The target is the Veg protein from Bacillota: MPDYNAIGEIKDSLEQCVGKKIKLKANGGRKKVIEKEGILENTYPSLFIIRVDESSFSQRFTFNYADVLTKTVELTLIDDKQWNLAAK

The starting nanobody, numbered sequentially along its chain: DVQLQESGGGLVQAGGSLRLSCAASGSIRSMYAVGWWRQAPGKEREFVARIAHGGIIDLADSVKGRFTISIDSAENTLALQMNRLKPEDTAVYYCFALSSGLYWGQGTQVTVSS

Structure prediction before any mutation:
Amino acid sequence: MPDYNAIGEIKDSLEQCVGKKIKLKANGGRKKVIEKEGILENTYPSLFIIRVDESSFSQRFTFNYADVLTKTVELTLIDDKQWNLAAK
Amino acid sequence: DVQLQESGGGLVQAGGSLRLSCAASGSIRSMYAVGWWRQAPGKEREFVARIAHGGIIDLADSVKGRFTISIDSAENTLALQMNRLKPEDTAVYYCFALSSGLYWGQGTQVTVSS
């Protein structure tokens, strides 16, 4: 890990995606993989929050950026608009 | 998992130009961010450039005005156009992609001679 700042890159990249729809895939403990759709609600220096809205309540999941590095949590972008057109 | 492969590195005289490419196995359009880091001999890896979802571009201060990052959607490749190269740009350049996780290429050597 001394050769690059992988945690910092994850943080900087996710900051640009606050408010976007995402698919959360995480180990829910035991033998179960949890898959939910939600919003990247906010990023903080050491953690980020995913909000999953249910019919009558909202759940919030808190993760460290290292959880992405180790794939303890996997986030898939499902936003309706693709960004590639802006880059071209 | 995303596979990344850099190309386009080489030896160039100071003041010259190079264009790096990074081929990706997954759709770049679906990623949170793609970009470049570099590592000079005896130094820590440093950020060079990023395109984040939504098309937001960030460049390191040391390369602003000289480097341009772009995506070719038809070829599904990330490019780094490097102009007015300096000896201090000498490094191994790594492309990265943030999608389900953080993925790196193997790196391509850029050497700028005086």

Every structure and every verdict on binding here comes from prediction, and none from measurement.

We begin with S30→L in CDR1. The starting design, our reference for now, has no reliable placement on the target, so S30 has no known partner. Compared with the reference, this candidate shows no real change in predicted affinity. The leucine only grazes the target's L77, probably too little to anchor anything, and we do not keep it.

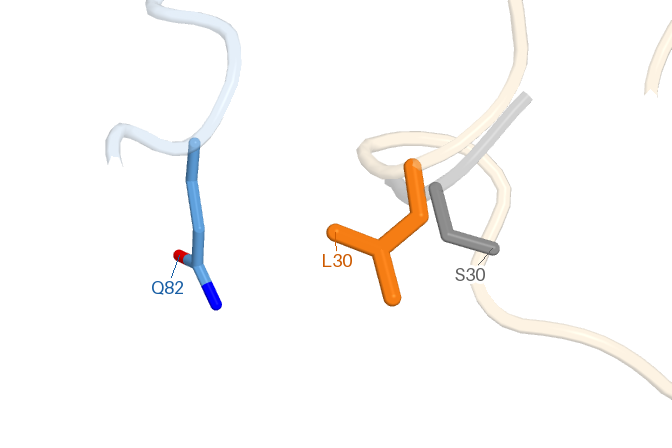
S30→L near target Q82, with the old side chain in gray, the new one in orange and the target in blue. Throughout, dashed lines are the polar contacts of just the one model drawn; only those that persist from model to model count as bonds in the text.

Next is F96→R, which trades an aromatic ring in CDR3, again without known contacts, for a positive charge. The modelled complex seems about as tightly bound as before. The binder still has no dependable position, so we learn little about the site, and F96 stays.

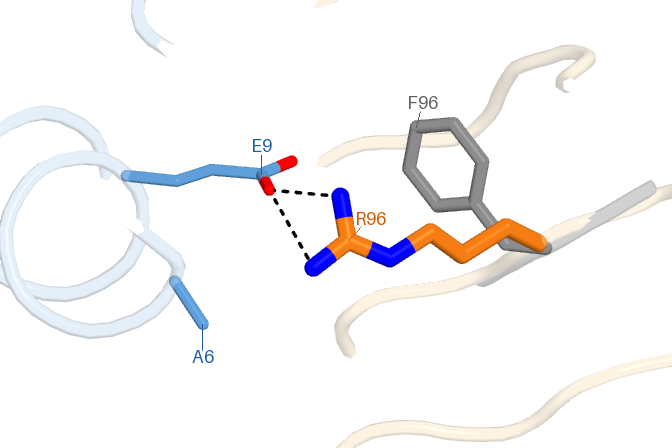
F96→R near target A6 and E9, with the old binder laid onto the new pose.

The next candidate combines Y32→F in CDR1 with R50→Y in CDR2, neither of which has an established partner. Checked in silico, the pair looks like a downgrade. With the placement still uncertain, we can neither explain the loss nor assign it to one substitution. Both are set aside.

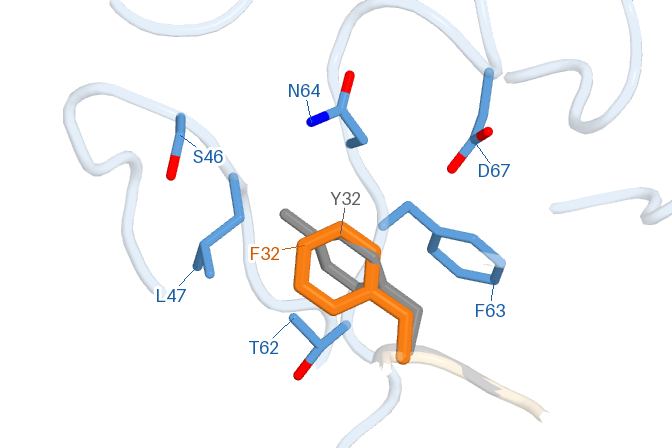
Y32→F with target S46, L47, T62, F63, N64 and D67, the old binder laid onto the new pose.

Now take L98→I in CDR3, where we also have no contacts to go on. It seems to hurt predicted binding. Isoleucine is just as hydrophobic but branches closer to the backbone, so shape may matter, though there is no trustworthy structure to test that idea against. L98 remains.

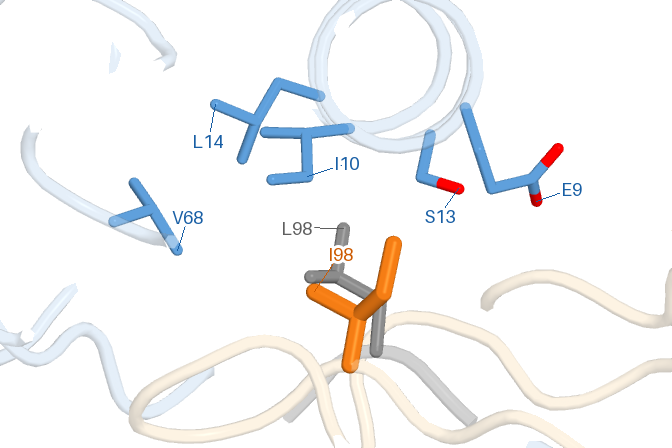
L98→I with target E9, I10, S13, L14 and V68.

Two positions along, S100→E replaces a small polar residue, so far unplaced, with a longer acidic one. Predicted binding is enhanced, and we now have a credible complex. E100 forms a salt bridge with K71 in a target loop and packs against E74 on the following strand. That charge pairing plausibly helps the binder settle into one position. This candidate becomes the reference.

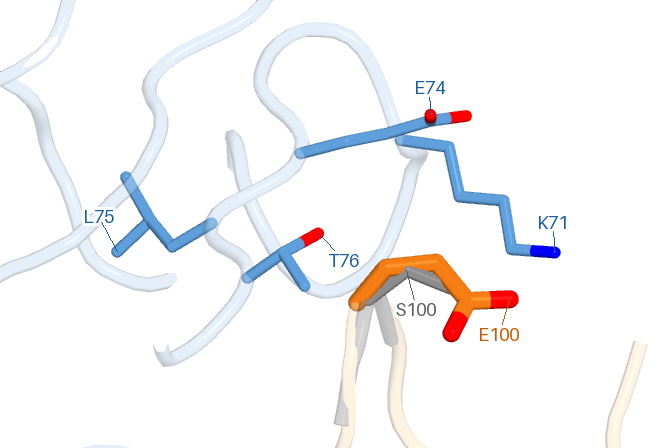
S100→E with target K71, E74, L75 and T76.

On this background we return to S30→L, where the serine now brushes the target's L77. From what the model says, the substitution likely enhances binding. L30 rests against the target's D79, probably adding some buried surface, and we carry it forward. Notice that the same change was neutral earlier: extra packing may only count once the rest of the binder is seated.

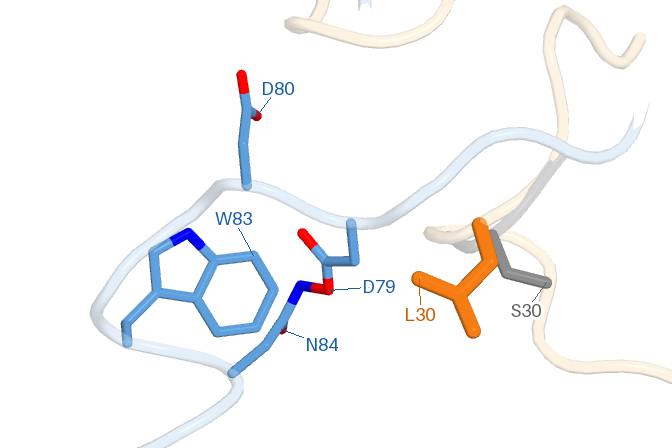
S30→L with target D79, D80, W83 and N84.

R50→D reverses a charge in CDR2. The arginine forms salt bridges with E9 and D12 on the target's helix and also packs against D12. Relative to the reference, the candidate shows a large loss of predicted affinity, and it no longer docks convincingly. The likely reason is that aspartate gives up those salt bridges and presents a negative charge to an acidic patch. We keep R50.

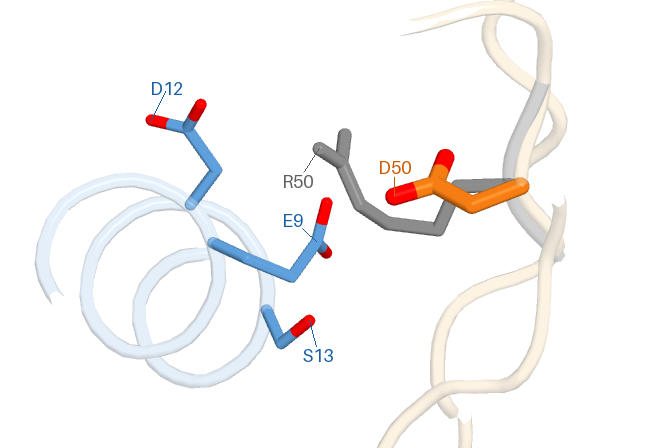
R50→D with target E9, D12 and S13, the variant laid onto the earlier design's pose.

Y103→F removes a hydroxyl from CDR3, where the tyrosine hydrogen bonds to the target's K71 and lies against it. The modelled complex seems far more loosely bound, with no reliable arrangement left. Phenylalanine keeps the ring but cannot make that hydrogen bond, which suggests that the polar link to the lysine matters. Y103 stays.

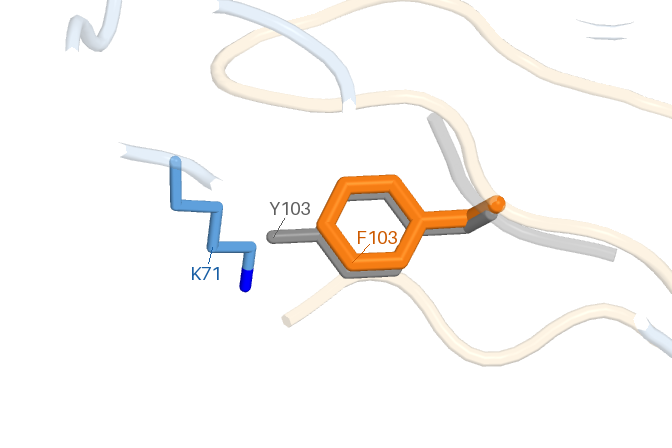
Y103→F beside target K71.

Back in CDR2, A52→E changes a small residue that packs against Q16 of the target's helix. In silico this looks like a major downgrade, and the binder loses its defined position. Glutamate may be too large for the space, and it would bring negative charge near the target's D12 and E15. The reference is unchanged.

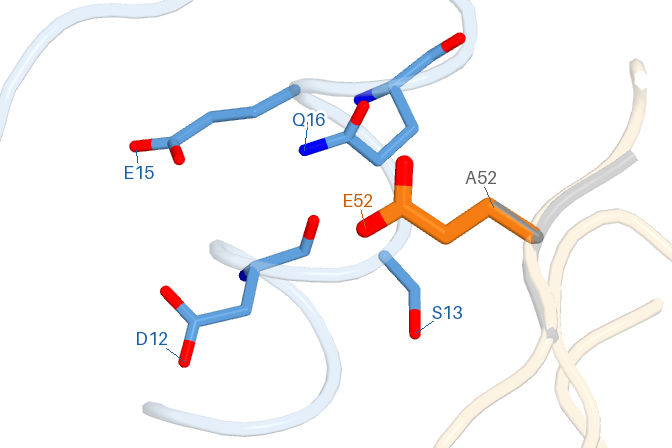
A52→E with target D12, S13, E15 and Q16, the variant laid onto the earlier design's pose.

We then pair A52→S with E100→M. A52 sits against the target's Q16, while E100, in the present reference, packs on E74 without its earlier salt bridge. Together they seem to hurt predicted binding. Serine still meets Q16 and methionine still meets E74, so the contacts do not explain the decline. Added polarity at 52 or lost charge at 100 could be responsible, and we keep neither substitution.

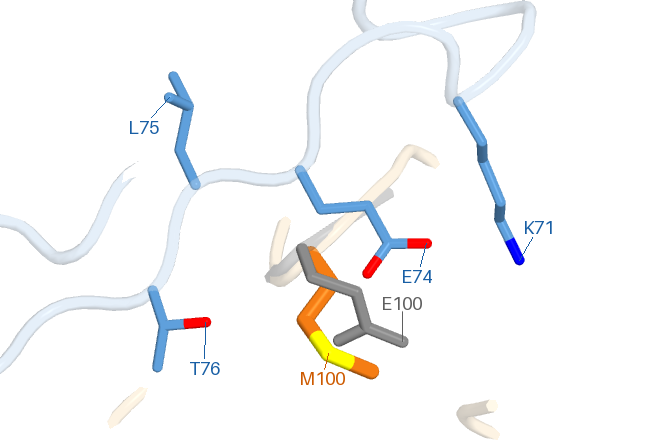
E100→M with target K71, E74, L75 and T76.

Y32→W and A33→V enlarge two neighbours in CDR1. Y32 sits in a largely hydrophobic pocket between helix and strands, formed by the target's L14, C17, I22, L75 and L77, and hydrogen bonds to the backbone of L75. A33 rests on the target's S13. Predicted binding is essentially unaltered. Tryptophan retains the tyrosine's contacts and also reaches the target's L40, and valine stays on S13, but the binder's L98 loses touch with the target's I10. The gain and loss may cancel, and the reference stands.

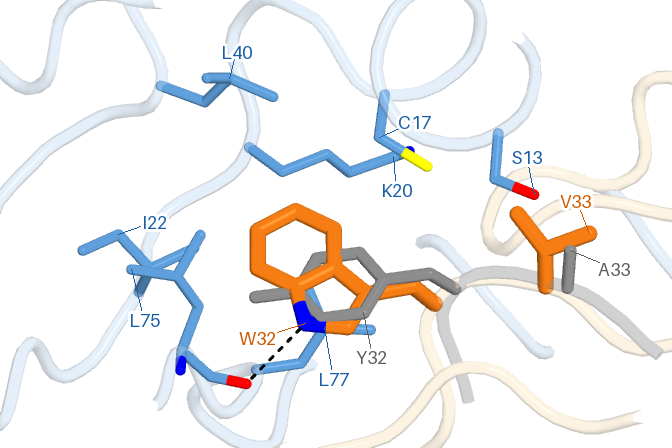
Y32→W and A33→V with target S13, C17, K20, I22, L40, L75 and L77.

The next candidate carries R29→S in CDR1 and S99→R in CDR3. R29 packs against W83, in a loop near the target's C terminus, and S99 only skims the target's L75. According to the model, the pair likely enhances binding. S29 makes a backbone hydrogen bond to W83, while R99 remains at the fringe of L75. Elsewhere, the binder's L30 picks up the target's D80 and Y32 picks up T76, although Y103 stops packing on K71. A smaller residue at 29 may let CDR1 sit closer, but we cannot divide the credit. Both substitutions enter the reference.

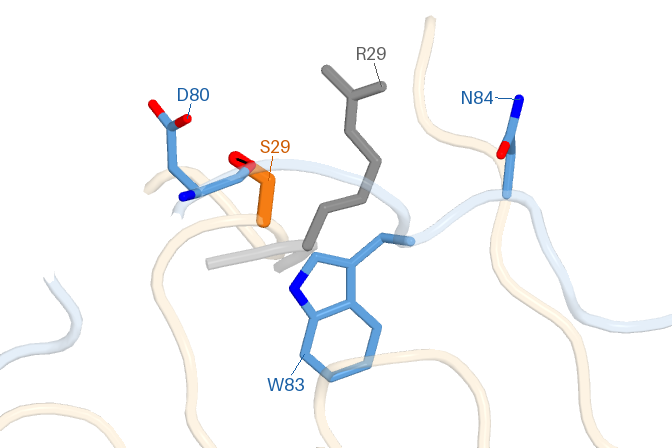
R29→S with target D80, W83 and N84.

S29→L then puts a hydrophobic side chain on the residue making that backbone hydrogen bond to W83. Compared with the reference, the binder shows a loss of predicted affinity. Leucine keeps the bond and packs against the target's W83 and L85. However, the binder's I28 and V34 both lose W83, and L30 loses D80. The larger side chain seems to make its own contacts at its neighbours' expense, so S29 stays.

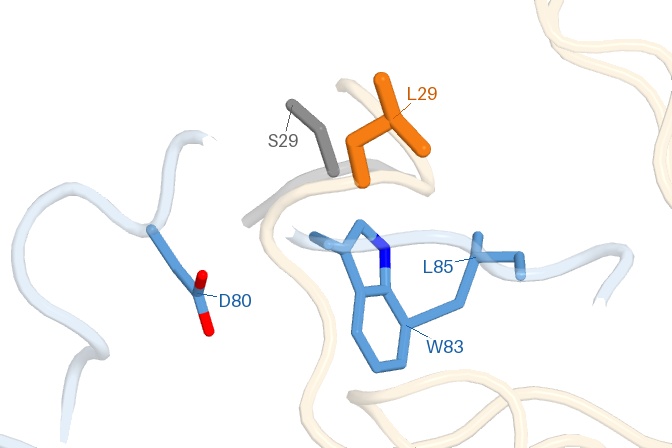
S29→L with target D80, W83 and L85.

Now S29→R comes together with G101→I. The serine has its backbone bond to W83, and the CDR3 glycine lies just within reach of the target's V68 and K71. The predicted complex seems much more loosely bound. R29 keeps the bond and packs on W83, and I101 presses against K71. Meanwhile the binder's D1 loses a salt bridge to K71, and the contacts of L30 with D80 and Y32 with T76 disappear. Bulk at either site could be disturbing the fit, and we drop both changes.

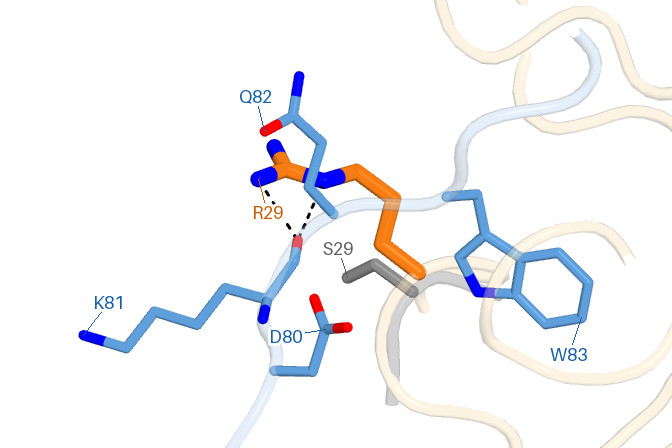
S29→R with target D80, K81, Q82 and W83.

F96→Y adds a hydroxyl to a CDR3 ring that now packs against E9 of the target's helix. In silico it looks like a severe downgrade, leaving no convincing complex. Perhaps the seated ring has no room for an extra polar group. Arginine made no difference here earlier, but that binder had no settled interface to disrupt. We retain F96.

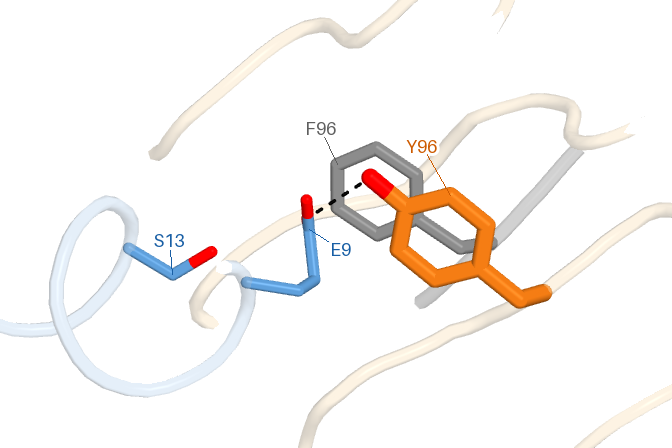
F96→Y with target E9 and S13.

R99→L swaps a charged CDR3 residue, in only glancing contact with the target's L75, for a hydrophobic one. It seems to hurt predicted binding badly, and the placement becomes unreliable. So faint a contact does not account for this. Both serine and arginine have been compatible with a docked binder, so this exposed position may prefer a polar residue. R99 stays.

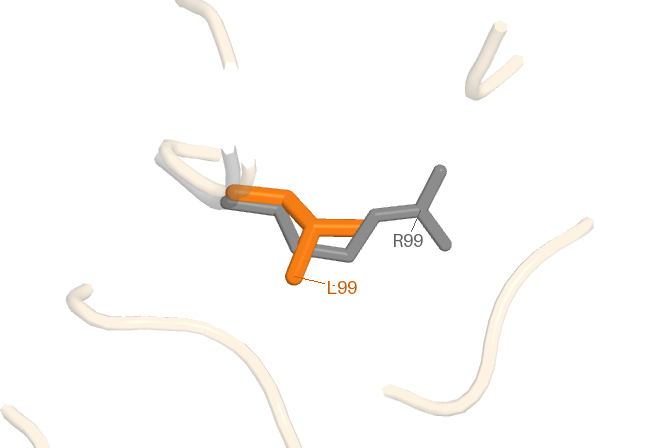
R99→L, with no target residue close enough to be drawn.

G54→W places a large side chain on a CDR2 glycine that has no consistent contact with the target. Predicted binding is sharply reduced, and no dependable pose remains. The loop may need backbone angles that only glycine adopts easily, or the indole may crowd the target. The glycine is kept.

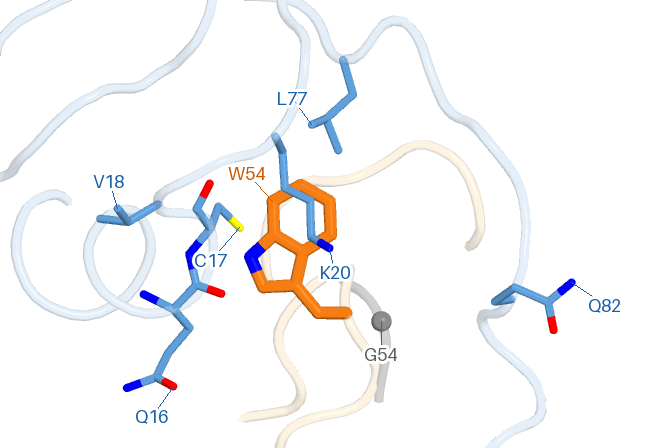
G54→W with target Q16, C17, V18, K20, L77 and Q82, the variant laid onto the earlier design's pose.

We go back to the pocket with Y32→I. In the reference, the tyrosine packs against the target's L14, C17, I22, L75, T76 and L77, and hydrogen bonds to the backbone of L75 and T76. The model says this likely has little effect on binding. Isoleucine keeps L14, L75 and L77 and adds S13, but gives up the other partners and the hydrogen bonds. The binder's Y103 regains its packing on K71, while L98 loses L14. Apparently those hydrogen bonds are dispensable, and a smaller nonpolar residue can break even. The reference does not change.

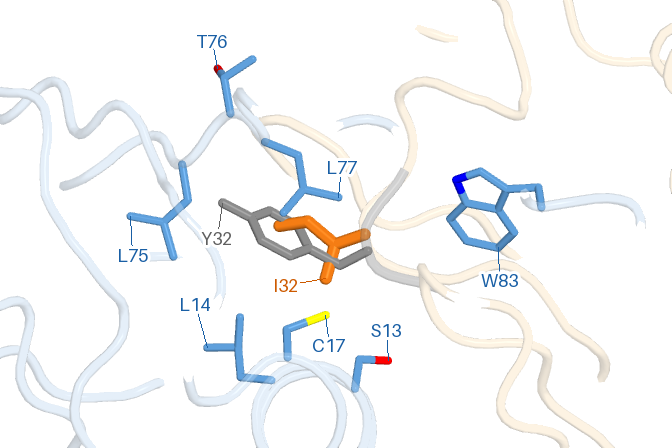
Y32→I with target S13, L14, C17, L75, T76, L77 and W83.

Y32→F addresses the same tyrosine, with the same pocket contacts and backbone bonds, by removing only its hydroxyl. Compared with the reference, this binder shows a gain in predicted affinity. Phenylalanine keeps all the tyrosine's packing partners without the hydrogen bonds, although the binder's L30 loses D80 and V34 loses W83. A plausible reading is that tyrosine and tryptophan pay to bury a polar group, isoleucine fills less of the pocket, and phenylalanine avoids both costs. Its earlier appearance, alongside R50→Y in an undocked binder, could not reveal this. We keep F32.

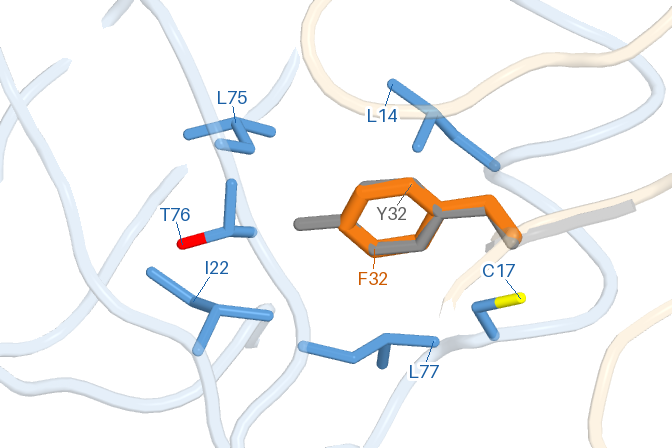
Y32→F with target L14, C17, I22, L75, T76 and L77.

That gives us the best design overall, carrying R29→S, S30→L, Y32→F, S99→R and S100→E. It has a confidently modelled interface and is predicted to bind far better than the start: DVQLQESGGGLVQAGGSLRLSCAASGSISLMFAVGWWRQAPGKEREFVARIAHGGIIDLADSVKGRFTISIDSAENTLALQMNRLKPEDTAVYYCFALREGLYWGQGTQVTVSS

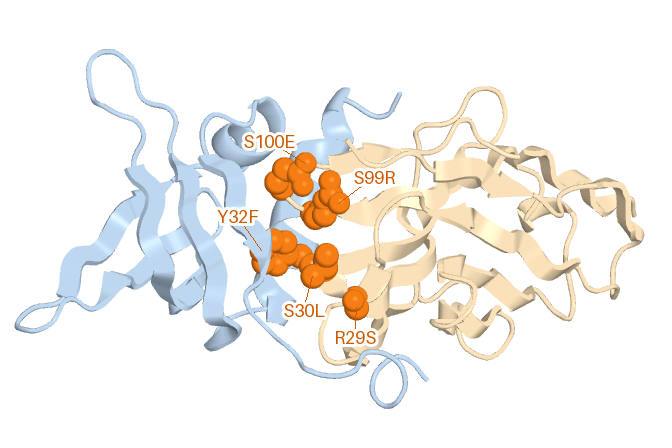
The whole final complex, with the target in pale blue, the binder in pale orange and the side chains that differ from the start as orange spheres.

So what does this target want? The predictions favor a nonpolar aromatic ring at binder position 32, in the pocket lined by the target's L14, C17, I22, L75, T76 and L77. Beside it, the binder's L98 and L102 cover the helix around A6, I10 and L14. The helix's acidic side calls for a positive charge at 50, paired with E9 and D12, while the binder's F96 and framework W37 also lie against E9.

At one edge, the target's K71 is best met by the hydroxyl of Y103 and the negative charge of D1. Glutamate is favored at nearby position 100, though it ends up packing on E74 without its original salt bridge. At the other edge, the target's W83 nestles among the binder's I28, S29, I51, H53 and I71, and a small residue at 29 appears to suit it. Leucine at 30 and arginine at 99 are also favored, though neither has a firm contact in the final model.

The predictions argue against acidic residues at 50 or 52, tyrosine at 96, phenylalanine at 103, and leucine at 29 or 99. They favor leaving G54 alone and, less certainly, G101. Above all, they favor side chains that fit without displacing their neighbours, and retesting a substitution once the binder has found its place.